Researcher: How does a binder cover exposed hydrophobic side chains while accommodating the lysines and arginines around them? That is the problem at this largely helical site on large ribosomal subunit protein uL22 from Planctomycetota.

The target is: MSRFESKVRYHRGSPRKARLIADLVRGKSVDQALNLLTFSPKRAADNVRKALAAAIADAEQFEADVTKLVVSLSTVDEGPTMKRFQPKDRGRAHPIMKRSSHITIGVEERSAGRKRGSR

The starting 80-residue minibinder is: DEYLDEEDKEDLIFIFEGMLKLYGMDPEEMKEQIKNFSRELLEVMYEMLKENPERFAKYLKNPEDIDYLIEIYKERIEKQ

Predicted structure:
């Protein structure tokens, strides 16, 4: 049984929030995960959804049965912290730290079914 | 050391309210839905429930079950 993975790199936003959202969808069917992610319009949920959608599309290309896909891998790794300068006055910049993270979503067919391909 | 600001907390509350809309009518289904949550996620959700239980009770079949839901999260955390 192959696992199909996708990564969204350099997610701009709180790694902790992204990790909590990734944690929330782990182990759920792809339909359940997508339903939950629609309740948030924010960037973290959107990026988790994008990674999930890409993994599903990869699985579909390999003829996996989408109705049997579950989120088997859902992790967030801390990426580089980017130093940004927020303009406050034209002659002075104020440093701010922008956190980034790498969101990895993997899906695989659950072992309960014997179907090949989608129906 | 990473901090959740108020916007982040509100976003997580929206997702948690969505989960209750989908599964909150049955406490046993809720147990199933949270079984794979990390301690960190469970603690965040537990704190949200404790802070404002009436906000979440309205999504339950029986709002009086909010105390049982809080206990489900507490027991799960203690098993972690």
């Amino acid at each position: 049984m192959s696992r199909f993975e996708s990564k969204v790199r350099y997610h701009r936003g709180s790694p902790r929030k992204a990790r909590l959202i990734a944690d929330l969808v782990r182990g759920k069917s792809v339909d359940q995960a997508l339903n939950l992610l629609t309740f948030s319009p924010k960037r973290a949920a959107d990026n988790v959804r994008k990674a999930l959608a890409a993994a599903i599309a990869d699985a579909e290309q390999f003829e996996a049965d989408v109705t049997k896909l579950v989120v088997s891998l859902s992790t967030v790794d801390e990426g580089p912290t980017m130093k940004r300068f927020q303009p406050k006055d034209r002659g002075r910049a104020h440093p701010i730290m922008k956190r980034s993270s790498h969101i990895t979503i993997g899906v695989e067919e659950r072992s309960a079914g014997r179907k090949r391909g989608s129906r | 050391d990473e901090y959740l600001d108020e916007e982040d907390k509100e976003d997580l509350i929206f997702i948690f309210e969505g989960m209750l809309k989908l599964y909150g009518m049955d406490p046993e289904e809720m147990k199933e839905q949270i079984k794979n949550f990390s301690r960190e996620l469970l603690e965040v959700m537990y704190e949200m429930l404790k802070e404002n239980p009436e906000r979440f009770a309205k999504y339950l079949k029986n709002p009086e079950d909010i105390d049982y839901l809080i206990e489900i999260y507490k027991e799960r955390i203690e098993k972690q």

Modeller: Every structure and outcome here is predicted, not measured. Each step mutates the template, meaning the best binder so far, and is compared with it.

Researcher: Does p.Ser38Lys weaken or strengthen the binder's grip?

Modeller: Neither, the predicted grip is essentially unchanged, so the template stays. This loop position keeps its backbone hydrogen bond to target Asp23. Lysine trades serine's additional hydrogen bond for packing against that aspartate, and brings a like charge near target Arg26.

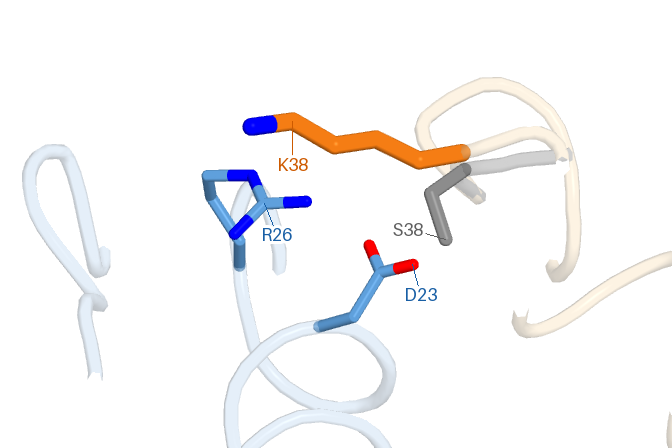
Here p.Ser38Lys appears beside target Asp23 and Arg26, with the old side chain gray, the new orange and target residues blue. Dashes in these pictures mark polar contacts in a single prediction; the text goes by what most predictions agree on, which may be fewer bonds.

Researcher: Tighter or looser binding after p.Leu4Val with p.Tyr23Leu?

Modeller: Much looser, as modelled. Loop residue Leu4 rests against target Arg16 and Lys17, whereas the shorter valine reaches only Arg16. Position 23, in helix 1, loses a faint contact with target Leu36, and binder Ser38 loses its backbone hydrogen bond. Neither mutation can be blamed alone.

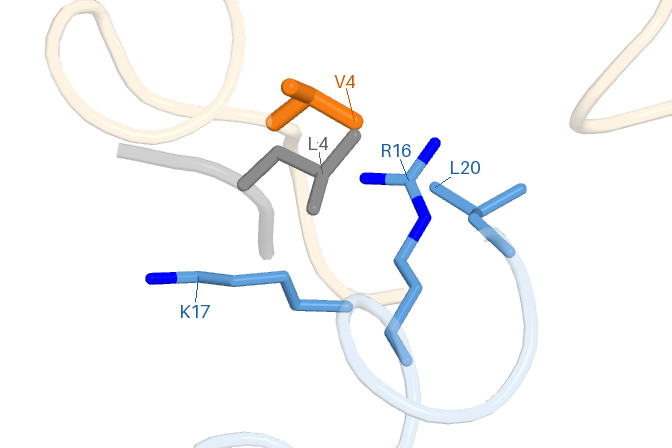
Mutation p.Leu4Val is shown with target Arg16, Lys17 and Leu20.

Researcher: How does p.Phe14Glu with p.Leu41Arg compare with the template in affinity?

Modeller: It is predicted to fall far short, with no reliable bound arrangement. Phe14 in helix 1 only grazes target Phe39, but Leu41 in helix 3 lies against target Leu20, Asp23 and Leu24. Placing a charge among those leucines is plausibly costly, though the glutamate may contribute.

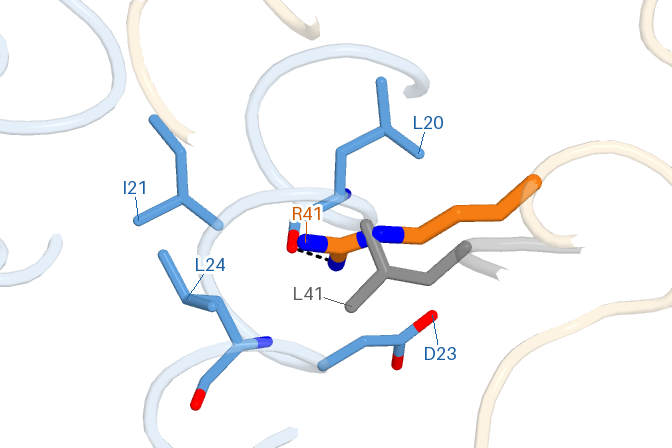
Mutation p.Leu41Arg is shown with target Leu20, Ile21, Asp23 and Leu24.

Researcher: Would a variant with p.Glu2Thr and p.Ile15Phe lose grip?

Modeller: Yes, its grip is expected to loosen. Loop position 2 loses its hydrogen bond to the backbone of target Arg16. In helix 1, Phe15 keeps isoleucine's contacts with target Ile21, Leu24 and Ser40, adding Leu37 and Ala45. However, binder Glu7 loses its salt bridge to target Lys42, and binder Asp11 its hydrogen bond to target Ser40. The ring may displace these polar neighbours.

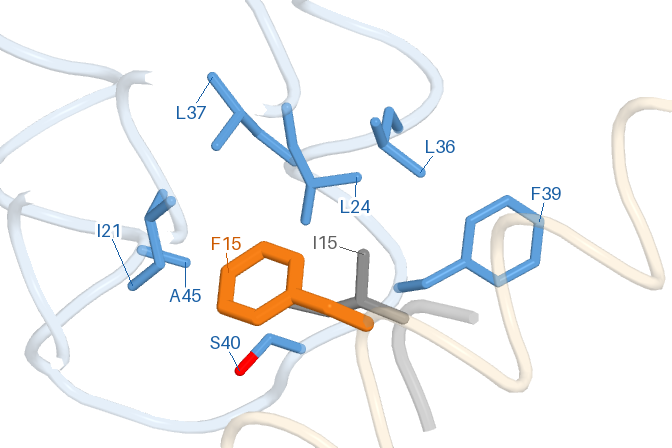
Mutation p.Ile15Phe is shown with target residues including Ile21, Leu24, Leu37 and Ser40.

Researcher: With p.Gln33Met and p.Phe37Gln, does it bind less or more avidly?

Modeller: Less avidly, by prediction. Position 33 in helix 2 loses its backbone hydrogen bond to target Lys28. Loop residue Phe37 leans on target Leu24, which polar glutamine only brushes. Either loss could matter.

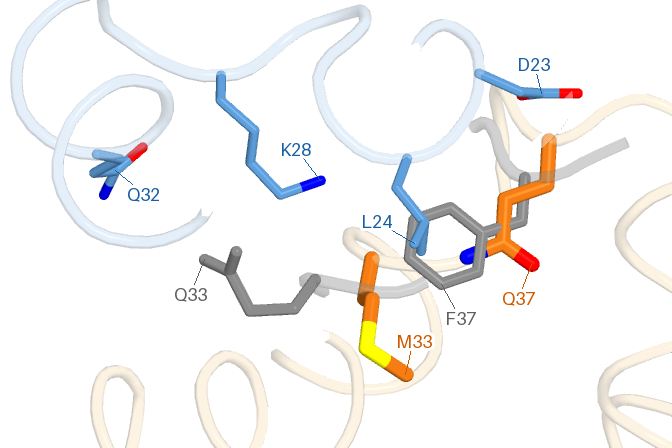
Mutations p.Phe37Gln and p.Gln33Met are shown with target Asp23, Leu24, Lys28 and Gln32.

Researcher: Would p.Glu2Gln, p.Phe14Thr, p.Leu22His and p.Gln33Lys together make binding worse or better?

Modeller: Neither, in the prediction, so none is kept. Gln2 lets go of target Arg16, and His22 in helix 1 retains target Phe39 but loses Leu36. Thr14 still skims target Phe39, and Lys33 preserves the backbone bond to target Lys28. The losses are either minor or offset.

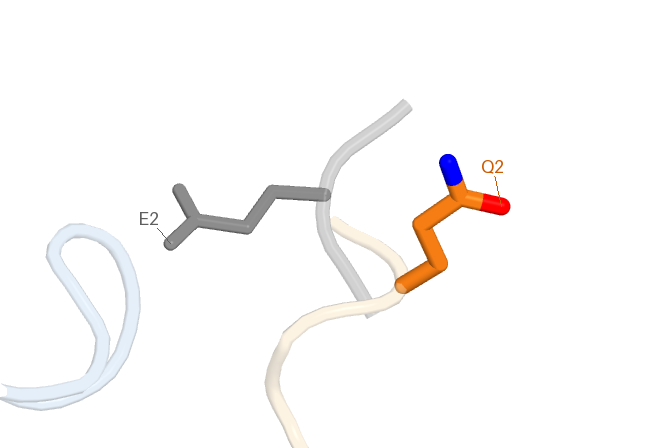
Mutation p.Glu2Gln is shown with the old binder laid onto the new pose and no target residue near enough to draw.

Researcher: Does p.Gly18Val weaken or strengthen the grip?

Modeller: The computed grip hardly changes, and glycine stays. Valine gives helix 1 a side chain against target Leu36 and Phe39, where glycine scarcely reaches the latter. Meanwhile binder Asp11 takes over the salt bridge to target Lys42 from binder Glu7 and loses its bond to target Ser40, perhaps cancelling the gain.

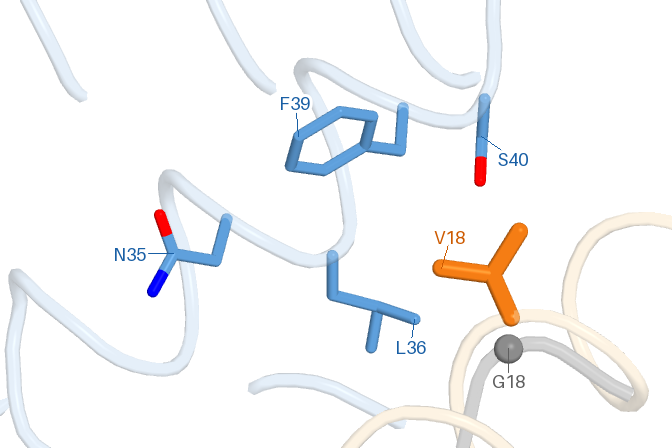
Mutation p.Gly18Val is shown with target Asn35, Leu36, Phe39 and Ser40.

Researcher: Tighter or looser after p.Asp8Glu, p.Leu12His, p.Tyr23Met and p.Met45Gln?

Modeller: Far looser in the model, with no dependable placement. In the template's helix 1, Asp8 pairs with target Lys17 and Leu12 covers target Lys17 and Leu20, while binder Tyr23 and Met45 make only glancing contact. A longer acid and a polar histidine might spoil that fit, but their effects are not isolated.

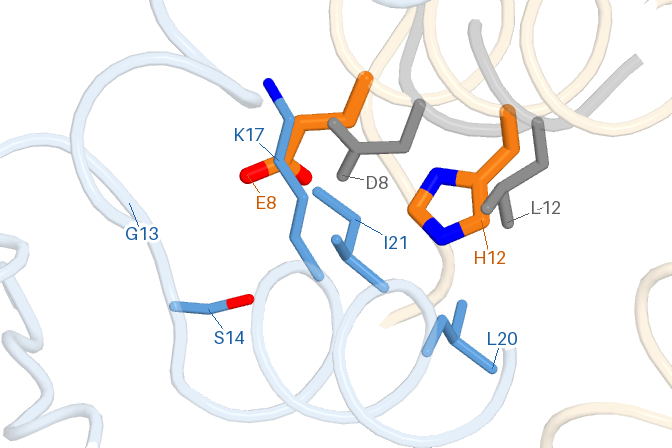
Mutations p.Asp8Glu and p.Leu12His are shown with target residues including Lys17, Leu20 and Ile21.

Researcher: How does affinity compare after p.Leu4Phe, p.Ser38Gly, p.Glu40Tyr and p.Leu41Val?

Modeller: Predicted affinity falls far below the template's, and the new contacts are too uncertain to describe. Tyrosine cannot replace the salt bridges from Glu40, in helix 3, to target Arg16 and Arg19. Glycine lacks serine's hydroxyl for target Asp23, and both leucine sites change shape. Any of these could contribute.

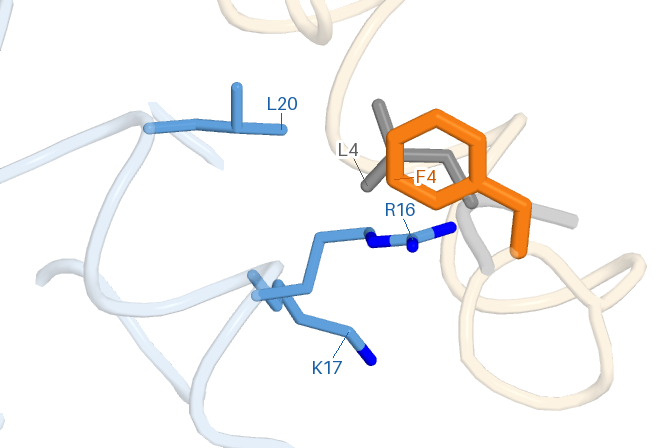
Mutation p.Leu4Phe is shown with target Arg16, Lys17 and Leu20.

Researcher: Would a p.Phe14Leu variant lose grip?

Modeller: No, its predicted grip tightens, and it becomes the template. Leucine, like phenylalanine, only grazes target Phe39. Binder Glu2 gains a salt bridge to target Arg99, but the local contacts do not explain the improvement.

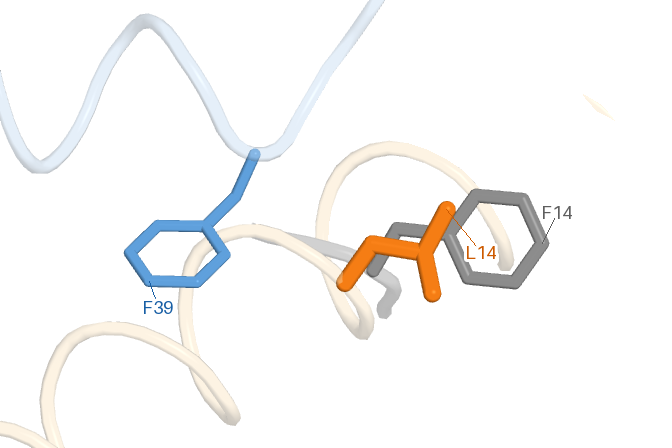
Mutation p.Phe14Leu is shown with target Phe39.

Researcher: Is binding less or more avid with p.Ile15Leu and p.Phe37Met?

Modeller: More avid, as computed, and both are carried forward. Leu15 keeps target Ile21, Leu24 and Ser40 and adds Phe39, while Met37 touches target Leu24 more lightly than the ring does. Binder Leu22 gains target Asn35, and binder Tyr23 hydrogen-bonds to the backbone of target Gln32. Leucine's different branching may seat helix 1 better, though credit belongs to the pair.

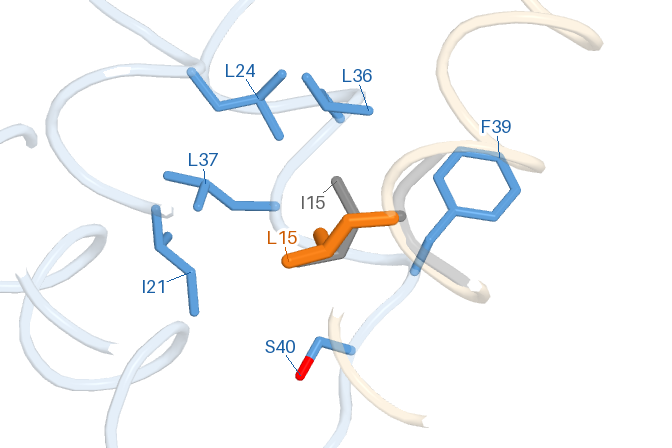
Mutation p.Ile15Leu is shown with target residues including Ile21, Leu24, Phe39 and Ser40.

Researcher: Would p.Tyr23Phe, p.Lys31Arg, p.Asn36Thr and p.Met45Tyr make binding worse or better?

Modeller: Better, by prediction, and all four enter the template. Loop residue Thr36 keeps asparagine's contact with target Gly27 and adds hydrogen bonds with target Arg26, possibly anchoring the loop. Phe23 gives up tyrosine's hydrogen bond but lies against target Lys28 as well as Gln32. Position 31 in helix 2 has no lasting contact either way, and Tyr45 in helix 3 eases off target Leu24. Their separate contributions are unknown.

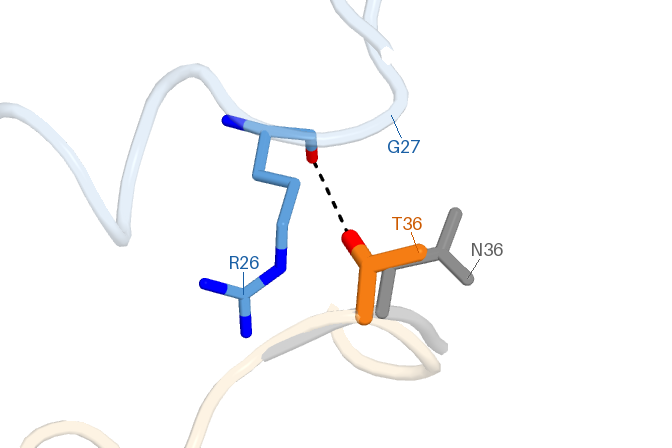
Mutation p.Asn36Thr is shown with target Arg26 and Gly27.

Researcher: Does p.Glu17Ile weaken or strengthen the grip?

Modeller: It greatly weakens the predicted grip, leaving no trustworthy bound structure. Glu17 in helix 1 has no consistent target partner, so contacts do not explain this. The acid might support the binder's own fold or its attraction to a basic site.

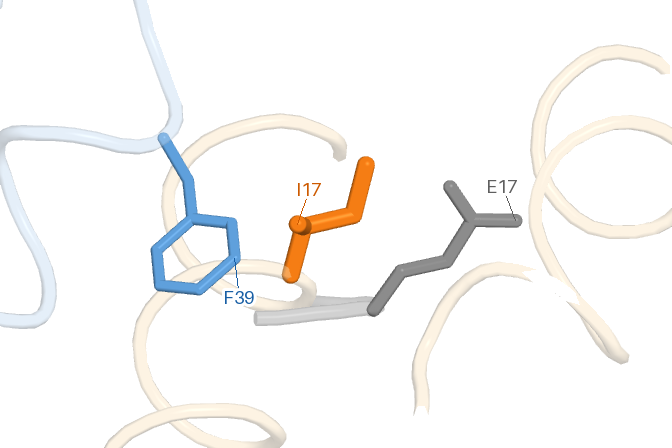
Mutation p.Glu17Ile is shown with target Phe39, the variant laid onto the earlier design's pose.

Researcher: Tighter or looser after p.Asp11Ser?

Modeller: Much looser, as modelled. Serine keeps the hydrogen bond to target Ser40 and contact with target Lys42, but loses both packing and the salt bridge with target Lys17. That suggests this position needs charge as well as hydrogen bonding.

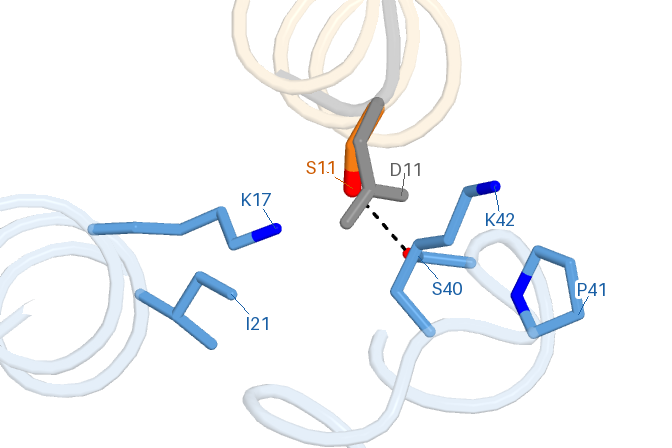
Mutation p.Asp11Ser is shown with target residues including Lys17, Ser40 and Lys42.

Researcher: How does p.Phe23Thr compare with the template?

Modeller: It falls short in predicted affinity. The ring spans target Lys28 and Gln32, whereas threonine holds neither, probably because it is too short. Binder Thr36 also slips off target Gly27.

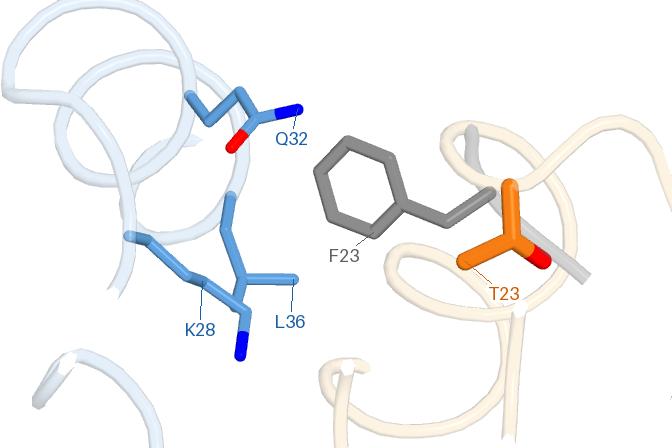
Mutation p.Phe23Thr is shown with target Lys28, Gln32 and Leu36.

Researcher: Would the binder lose grip with p.Leu14Glu and p.Thr36Asn?

Modeller: Yes, the computed grip loosens. Asn36 loses threonine's hydrogen bonds with target Arg26, which fits the anchoring idea. But Glu14, still skimming target Phe39, puts a charge beside a hydrophobic ring and may share the blame.

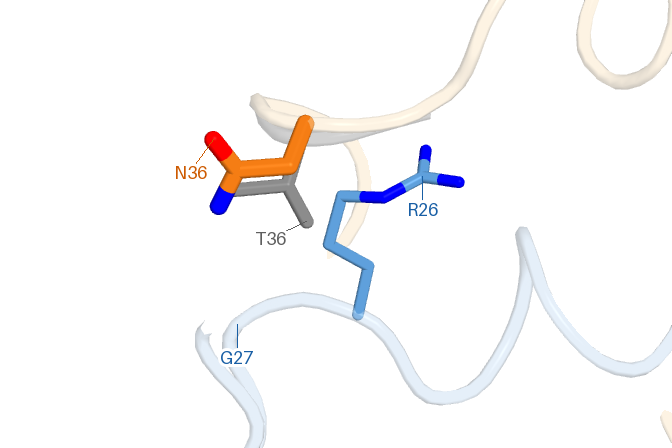
Mutation p.Thr36Asn is shown with target Arg26 and Gly27.

Researcher: Does the p.Leu14Ile variant bind less or more avidly?

Modeller: About equally avidly in the prediction, so leucine stays. Isoleucine sits more fully against target Phe39, but binder Leu15 loses target Leu24 and binder Glu2 loses a salt bridge to target Arg19, possibly an even trade.

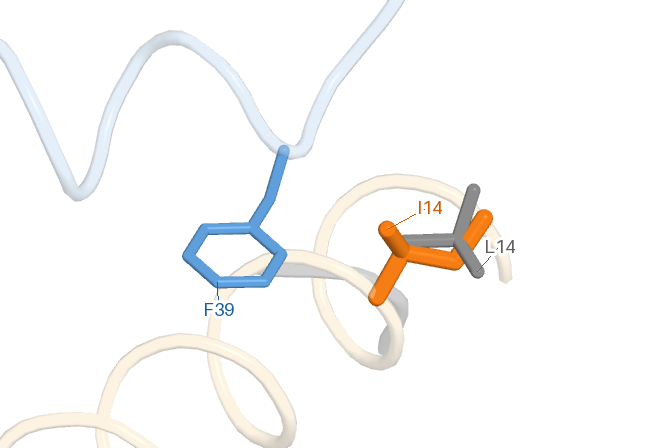
Mutation p.Leu14Ile is shown with target Phe39.

Researcher: Which design is best overall?

Modeller: The one carrying p.Phe14Leu, p.Ile15Leu, p.Tyr23Phe, p.Lys31Arg, p.Asn36Thr, p.Phe37Met and p.Met45Tyr. It is predicted to bind far better than the starting design, with a confidently modelled interface.

Its sequence is: DEYLDEEDKEDLILLFEGMLKLFGMDPEEMREQIKTMSRELLEVYYEMLKENPERFAKYLKNPEDIDYLIEIYKERIEKQ

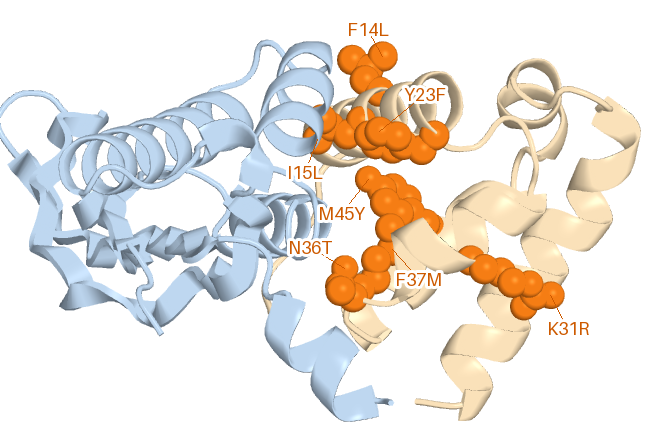
The whole final complex shows the target pale blue, the binder pale orange and side chains that differ from the start as orange spheres.

Researcher: What does this target want from a binder?

Modeller: The predictions favor a hydrophobic centre bordered by acids. Binder Leu4, Leu12, Leu15, Met19, Leu22 and Leu41 cover target Leu20, Ile21, Leu24, Leu36 and Phe39. Binder Asp8 and Asp11 pair with target Lys17, while binder Asp1, Glu2 and Glu40 meet the target's arginines. Among these acids, the evidence is clearest for Asp11.

At the binder's edges, they favor an aromatic ring at 23, leucine or isoleucine at 14, and small hydroxyl-bearing residues at 36 and 38 to bond with target Arg26 and Asp23, although lysine is tolerated at 38.

They argue against serine at binder position 11, isoleucine at 17 and threonine at 23. Less certainly, since those mutations come in groups, they disfavor polar residues at 12 or 41, a shorter side chain at 4 and a bulky ring at 15. Extra packing alone does not reliably improve predicted binding, particularly when existing polar bonds are lost.